The binder covers a patch of pyridoxamine 5'-phosphate oxidase from Hyphomicrobiaceae made up of loops, a short stretch of strand and parts of the neighbouring helices. This surface mixes aromatic and aliphatic side chains with charged groups and exposed backbone. All structures and effects described here are predictions from a structural model and have not been verified by experiment.

Target sequence: MLTEEMQTIIRNYTGGSVASVNDDGTAAVSPKATFVVVDDTTIAYGDIRSPATRRNIQARPQVEVVFLDVLRRKAVRVSGEAEVVQKSDADPKMKAAFDEVWADFLDGMSAFVRIKLTSA

Starting binder, a 64-residue minibinder: FDEFDIALIILFQMMKFMSKKQKKKAIKLYKRFYKKNRDDDDDDDDDDMTPDDFIDQLLSIAKQ

Co-folded model of the target and the binder:
């Protein structure tokens, strides 16, 4: 689903803008700083202080995420279903991905948000 | 609010251009920034760091 080029773009530019749906059906967009690539069908970010986005995805899990690398003039847009996952419940592959990239910053994350991609 | 996420995006992009010494300073700065913004009800210390203060100090580290 994610090509190697797409994965490289996300790894180089871990800031993704997450679109979610509010309770009233309107759109919300919020940047998230801490994305990892788990595999070619799964990405995740560390949730730090995003109560509105967290509430939206718990009620309505469909999200869109865009990654924009301005300097390389590259972008990736993905669609998927988000799930809040407690750090203690993270599967080994996702835990390893966060440990590799974000080890020094894990304490600041209250939970992980795992996004199972439906299209890329 | 998104202001903290924006500050973190800036930090992580800037760290790509930092030396190991600069990265250590930046991680310490992040931990101070995160700790202050997590404890809403805490000490009376005037060491509160706004996102703007965080960015200013981060830029100072990058110039070293």
């Amino acid at each position: 689903m994610l090509t190697e080029e797409m994965q490289t773009i996300i790894r180089n530019y871990t800031g993704g803008s997450v679109a979610s749906v509010n309770d009233d059906g309107t759109a919300a967009v919020s940047p998230k700083a801490t994305f990892v690539v788990v595999d070619d069908t799964t990405i995740a970010y560390g949730d730090i202080r995003s109560p509105a986005t967290r509430r939206n995805i718990q009620a309505r899990p469909q999200v869109e995420v865009v990654f924009l690398d301005v300097l390389r003039r590259k972008a990736v847009r993905v669609s998927g279903e988000a799930e809040v996952v407690q750090k203690s419940d993270a599967d080994p592959k996702m835990k390893a991905a966060f440990d590799e990239v974000w080890a020094d910053f894990l304490d600041g994350m209250s939970a992980f948000v795992r996004i199972k991609l439906t299209s890329a | 609010f998104d202001e903290f996420d924006i500050a973190l995006i800036i930090l992580f992009q800037m760290m790509k251009f930092m030396s190991k010494k600069q990265k250590k300073k930046a991680i310490k700065l992040y931990k101070r920034f995160y700790k202050k913004n997590r404890d809403d009800d805490d000490d009376d210390d005037d060491d509160d760091m706004t996102p703007d203060d965080f960015i200013d100090q981060l830029l100072s580290i990058a110039k070293q």

The starting binder is the first parent, and the model cannot place it on the target with confidence. Each mutant is compared with the current parent and replaces it only if predicted to bind better. All changes are in the binder.

There is reason to expect that p.Phe1Ser makes binding much stronger. Ser1, in the binder's N-terminal loop, makes no consistent contact with the target, so contacts do not explain the gain. Removing an exposed hydrophobic ring may disfavor competing arrangements. This mutant becomes the parent.

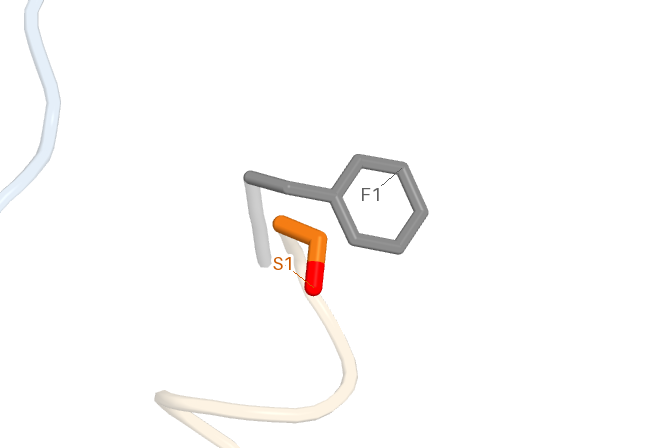
Close-up of p.Phe1Ser, with no target residue near enough to be drawn; in the close-ups, old side chains are gray, new ones orange and target residues blue. Dashes in these pictures mark polar contacts in a single prediction; the discussion ignores those that don't recur across predictions.

The p.Leu8Glu/p.Phe12Leu mutant is predicted to be severely impaired. In the parent's first helix, Leu8 grazes target Ala33 and Ile48, while Phe12 rests against target Ala33, Thr34, Trp102 and Phe105. The mutant has no reliable placement. A carboxylate probably suits this largely nonpolar surface poorly, although the smaller side chain at position 12 may also contribute.

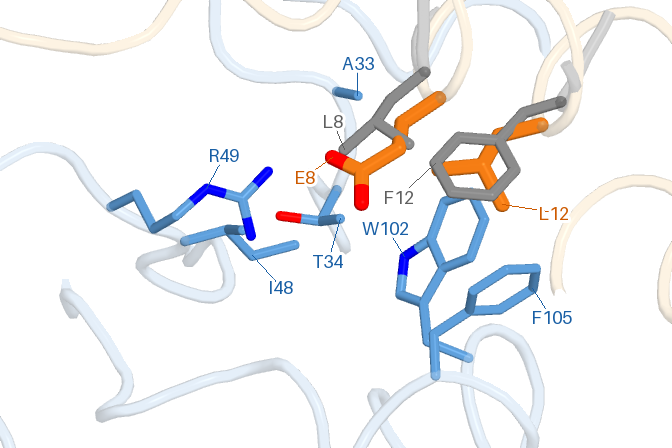
Close-up of p.Leu8Glu/p.Phe12Leu with target Ala33, Thr34, Ile48, Arg49, Trp102 and Phe105.

Introduced into the parent, p.Phe12Met/p.Tyr34His produces a large computed gain in binding. Met12 keeps only target Trp102 from among the phenylalanine's partners, and His34, in the second helix, lies against target Ile48 and Gly108 as the tyrosine did. Binder Met15 loses target Phe105. However, binder Ser1 now forms a backbone-to-backbone hydrogen bond with target Arg49, and binder Asp5 contacts target Lys32 and hydrogen-bonds to the backbone of target Ala33. Less bulk may let the first helix settle differently, though neither change can be credited alone. Both are carried forward.

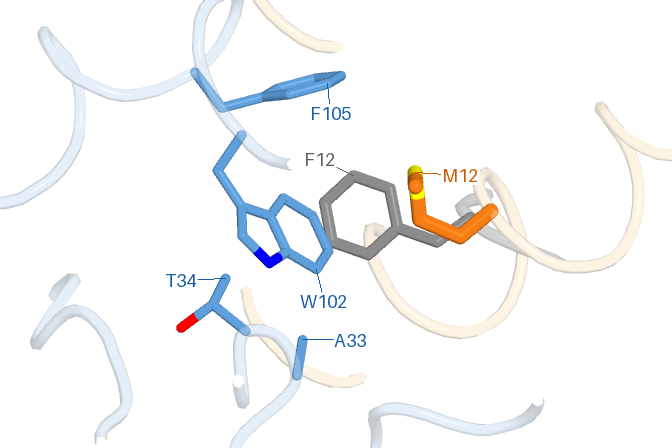
Close-up of p.Phe12Met with target Ala33, Thr34, Trp102 and Phe105.

The p.Asp5Glu change compromises predicted affinity. Like Asp5, Glu5 touches target Pro31 and Lys32 and bonds to the backbone of target Ala33, but it no longer packs against that alanine. Binder Met12 gains target Phe105, while the Ser1 bond to target Arg49 and the His34 contact with target Ile48 disappear. Since the charge is the same, the extra methylene probably displaces the helix.

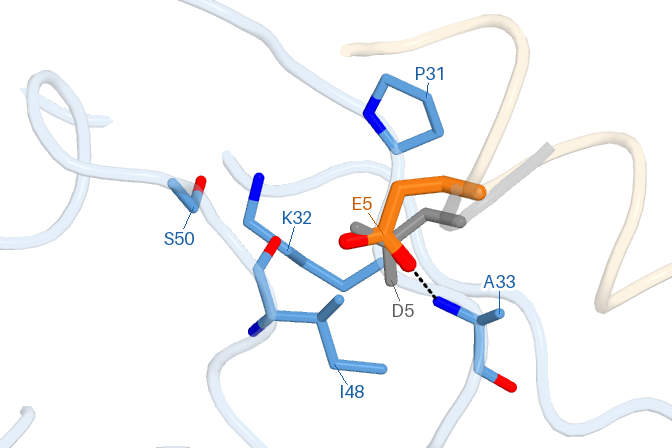
Close-up of p.Asp5Glu with target Pro31, Lys32, Ala33, Ile48 and Ser50.

Introducing p.Asp2Glu/p.Lys16Tyr gives a steep decline in modelled binding. Glu2, at the start of the first helix, keeps the aspartate's contact with target Pro31 and adds a hydrogen bond to target Ser30. Farther along, Tyr16 only brushes target Asn12, whose backbone accepted a hydrogen bond from Lys16. Binder His34 also leaves target Ile48. The lost lysine bond is a plausible cause, but this pair does not isolate it.

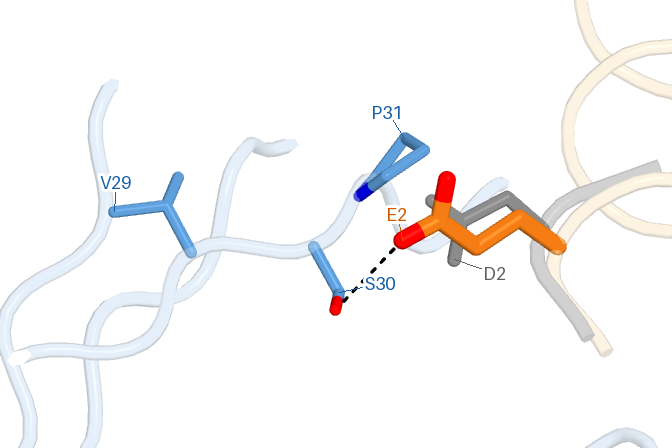
Close-up of p.Asp2Glu with target Val29, Ser30 and Pro31.

With p.Gln13Leu/p.Ile27Phe, binding is expected to be much weaker. Gln13, in the first helix, lies against target Tyr13, which Leu13 hardly reaches. Phe27, in the second helix, meets target Asp104 and Phe105 just as the isoleucine does, so the ring finds no new partner. Binder Ile9 loses target Tyr13, and binder His34 loses target Ile48. Added hydrophobicity here comes with a looser interface.

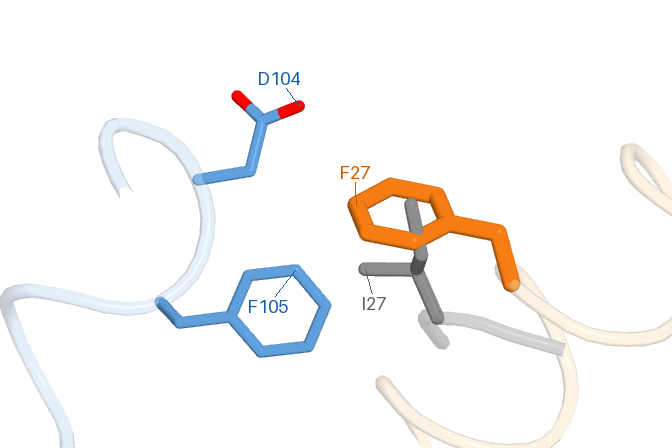
Close-up of p.Ile27Phe with target Asp104 and Phe105.

In the model, the p.Met12Phe/p.Arg38Lys mutant is heavily impaired. The restored Phe12 extends beyond target Trp102 to Ala33, Thr34 and Phe105, and binder Met15 regains Phe105. Lys38, in the loop after the second helix, preserves the arginine's backbone hydrogen bond to target Arg49. Yet binder Ser1 and Phe4 both lose target Arg49, and binder Asp5 loses target Lys32. The bulky ring may gain local packing at the expense of the binder's N-terminal contacts.

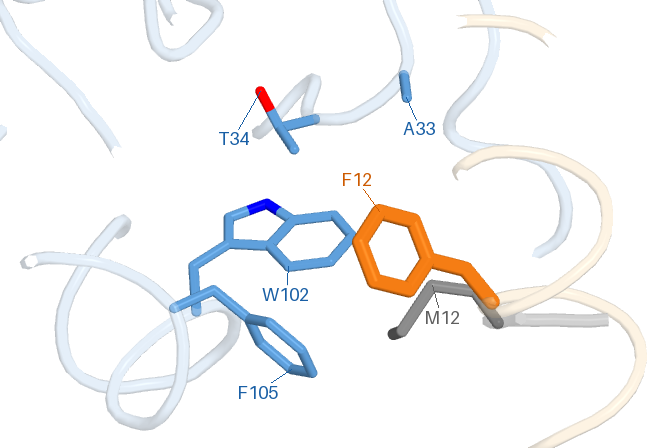
Close-up of p.Met12Phe with target Ala33, Thr34, Trp102 and Phe105.

On its own, p.Lys16Ser produces a predicted loss in binding. Serine appears too short to replace the lysine's bond to the backbone of target Asn12, and it makes no lasting contact. Binder Ile9 and Gln13 both come away from target Tyr13, suggesting that Lys16 helps hold this end of the helix down.

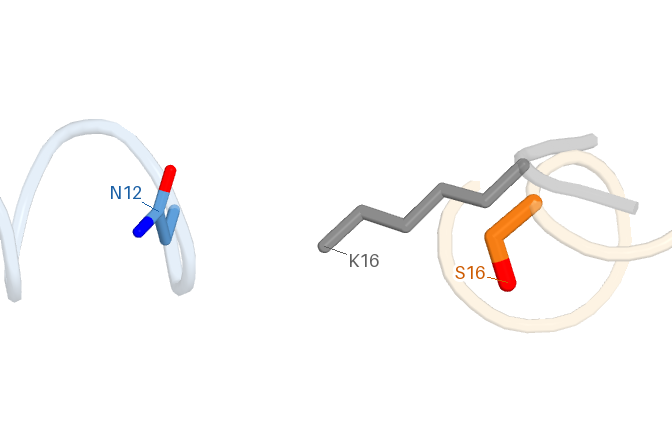
Close-up of p.Lys16Ser with target Asn12.

The p.Asp5Glu/p.Arg38Lys pair lowers computed affinity. Glu5 again keeps the hydrogen bond to target Ala33 but not the packing against it, and binder Ser1 again loses its bond to target Arg49. Lys38 also fails to hold Arg49 this time. The outcome resembles that of p.Asp5Glu alone, so the lysine seems to add little harm.

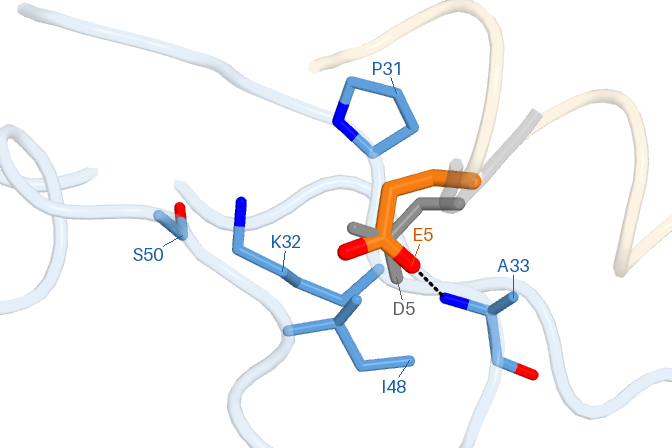
Close-up of p.Asp5Glu with target Pro31, Lys32, Ala33, Ile48 and Ser50.

Introducing p.Phe4Tyr/p.Ile9Val brings a sharp fall in predicted binding. Both sites are in the first helix. Tyr4 keeps target Arg49 but loses Ile48, and the shorter Val9 keeps target Ala33 but loses Tyr13 and Gly15. Binder Asp5 trades its Lys32 packing and Ala33 backbone bond for a salt bridge with target Lys32 and a hydrogen bond to target Ser30. Binder Met12 gains target Phe105, and the Ser1 bond is lost. The new interactions apparently do not make up for the lost packing and backbone bonds.

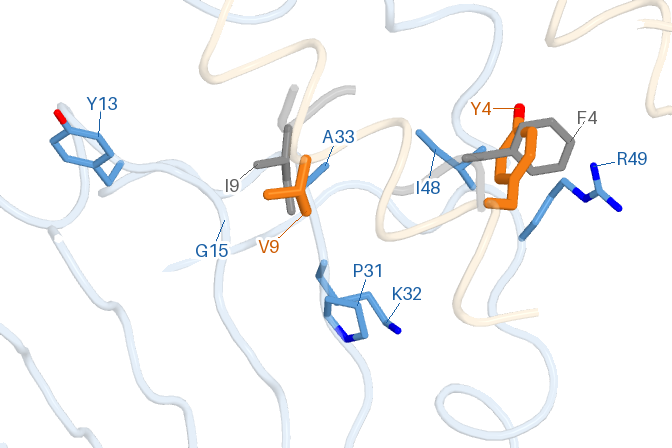
Close-up of p.Phe4Tyr/p.Ile9Val with target Tyr13, Gly15, Pro31, Lys32, Ala33, Ile48 and Arg49.

There is reason to expect that p.Leu8Ala/p.Arg38Lys weakens binding greatly. In this parent, Leu8 sits among target Ala33, Trp102 and Phe105, and Arg38 bonds through its backbone to target Arg49. The mutant cannot be positioned with confidence. Because the other Lys38 mutants remain docked, the likelier cause is the hydrophobic gap that alanine leaves.

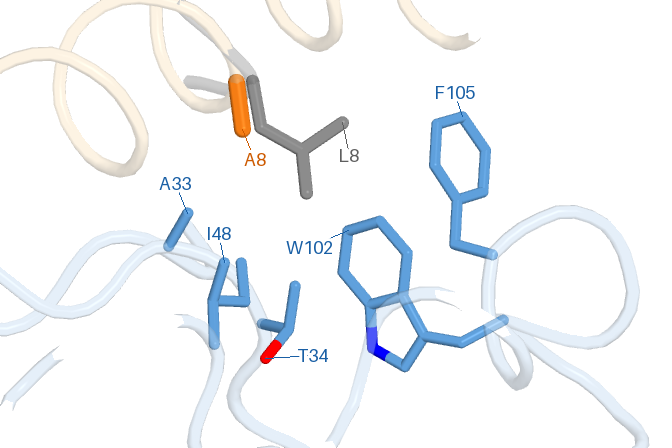
Close-up of p.Leu8Ala with target Ala33, Thr34, Ile48, Trp102 and Phe105.

As modelled, the p.Lys16Arg mutant is impaired. Arg16 only skims target Asn12 and Tyr13, without the lysine's hydrogen bond to the Asn12 backbone. Binder Ile9 loses target Tyr13, and binder His34 loses target Ile48. Positive charge seems insufficient here, and the reach and shape of lysine probably matter.

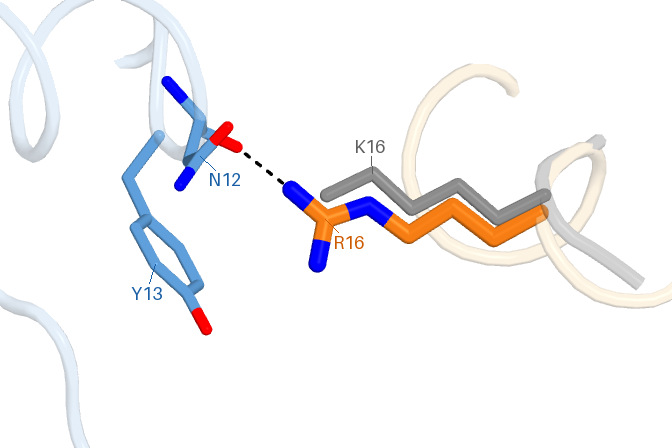
Close-up of p.Lys16Arg with target Asn12 and Tyr13.

In the parent, p.Ile9Trp/p.Arg38Glu produces a large predicted loss in binding. Trp9 hydrogen-bonds to the backbone of target Tyr13 but gives up the isoleucine's packing against Tyr13, Gly15 and Ala33. Glu38 rests against target Arg49 without the former backbone bond or a salt bridge. Binder Gln13 and His34 lose target Tyr13 and Ile48, respectively. The indole may be too large for its site, though the charge reversal cannot be excluded as a cause.

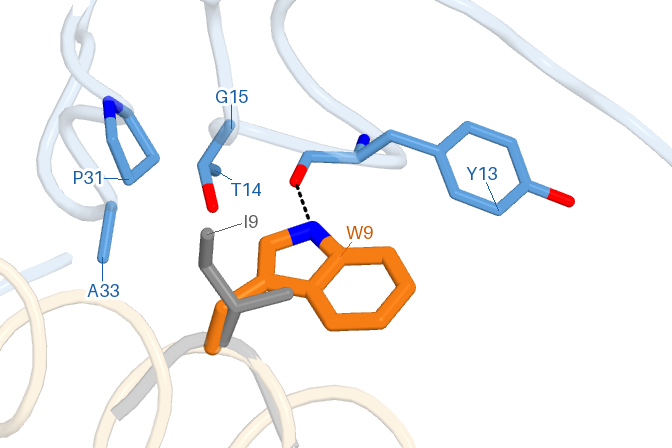
Close-up of p.Ile9Trp with target Tyr13, Thr14, Gly15, Pro31 and Ala33.

The p.Gln13Leu change alone severely compromises computed affinity. Leu13 still lies against target Tyr13, and binder Ile6 gains target Pro31 while binder Ile9 loses Tyr13. These modest shifts do not explain the size of the effect, but the polar amide may suit this edge of the interface better. This change could by itself account for the earlier result with p.Gln13Leu/p.Ile27Phe.

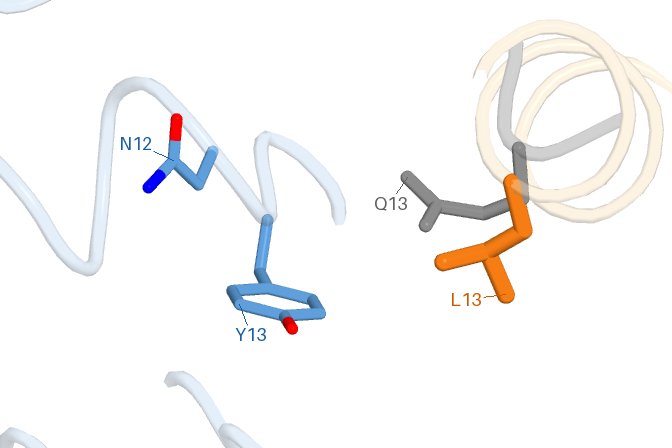
Close-up of p.Gln13Leu with target Asn12 and Tyr13.

Introducing p.Arg38Ser gives essentially no shift in predicted binding. A side-chain hydrogen bond from Ser38 to target Arg49 replaces the arginine's backbone bond, and binder His34 loses target Ile48. This loop position appears not to need a long, charged side chain. The parent is retained.

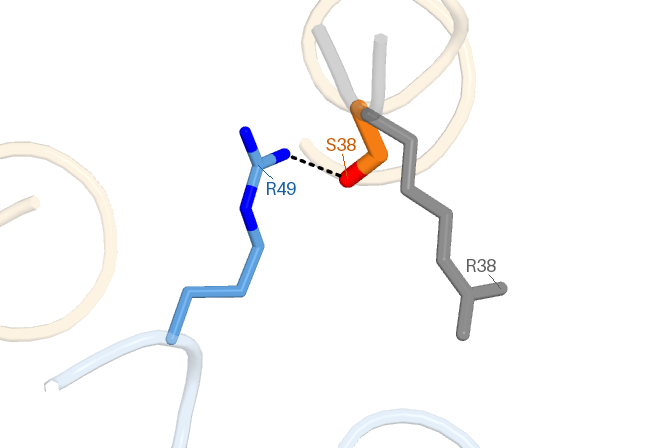
Close-up of p.Arg38Ser with target Arg49.

With p.Met12His/p.His34Gln, binding is expected to be stronger. His12 keeps the methionine's contact with target Trp102 and adds target Thr14. Gln34 exchanges the histidine's packing on target Ile48 and Gly108 for a hydrogen bond to the Gly108 backbone. Binder Leu8 gains target Thr34, while binder Ile9 loses target Tyr13. A small polar ring may suit the boundary between tryptophan and threonine, and a flexible amide may suit the exposed backbone, but their contributions are not separated. This mutant becomes the parent.

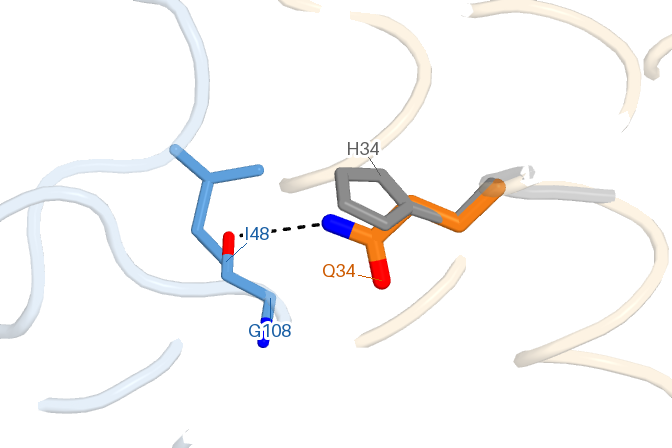
Close-up of p.His34Gln with target Ile48 and Gly108.

The p.Gln34Phe mutant is impaired in the prediction. Phe34 lies against target Ile48, Arg49 and Gly108 and bonds through its own backbone to Arg49, but it cannot make the glutamine's bond to Gly108. Binder Phe4 loses target Ile48, perhaps because the two rings compete for it. The broader contact is apparently worth less than what it displaces.

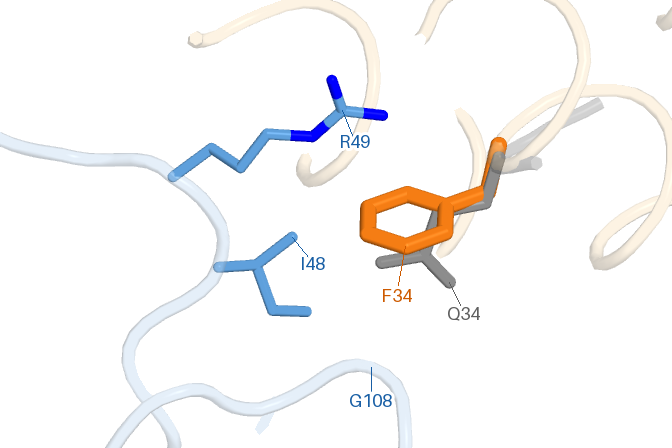
Close-up of p.Gln34Phe with target Ile48, Arg49 and Gly108.

The best design overall is the p.Met12His/p.His34Gln mutant, which differs from the start by p.Phe1Ser/p.Phe12His/p.Tyr34Gln. It has a confidently modelled interface and is predicted to bind far better than the starting binder.

Final binder: SDEFDIALIILHQMMKFMSKKQKKKAIKLYKRFQKKNRDDDDDDDDDDMTPDDFIDQLLSIAKQ

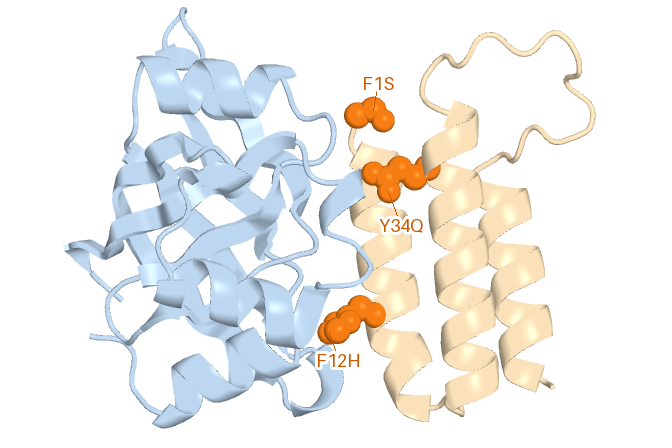
The whole final complex, with the target in pale blue, the binder in pale orange and the side chains that differ from the start as orange spheres.

The predictions favor a binder with a closely fitted hydrophobic center. Binder Leu8 covers target Ala33, Thr34, Trp102 and Phe105, flanked by Phe4 on target Ile48 and Arg49 and by Ile9 on target Gly15 and Ala33. Binder Leu11, Ile27 and Tyr30 surround target Phe105, although their individual importance is not established.

Around this center, the model favors polar residues that reach the target's backbone: Ser1 to Arg49, the short Asp5 to Ala33, Gln13 and Lys16 to Asn12, and Gln34 to Gly108. Binder Lys31 makes a similar, untested bond to target Asp104. Position 12 fares best with histidine or methionine beside target Trp102, though only in combined changes, and position 38 tolerates serine.

The predictions argue against phenylalanine at binder positions 1 and 34, a longer acid at 5, leucine at 13, and serine or arginine at 16. Less directly, they disfavor a small or charged residue at 8, resizing Ile9 and returning phenylalanine to 12. On this surface, extra local contacts tend not to improve predicted binding when they disturb the fit elsewhere.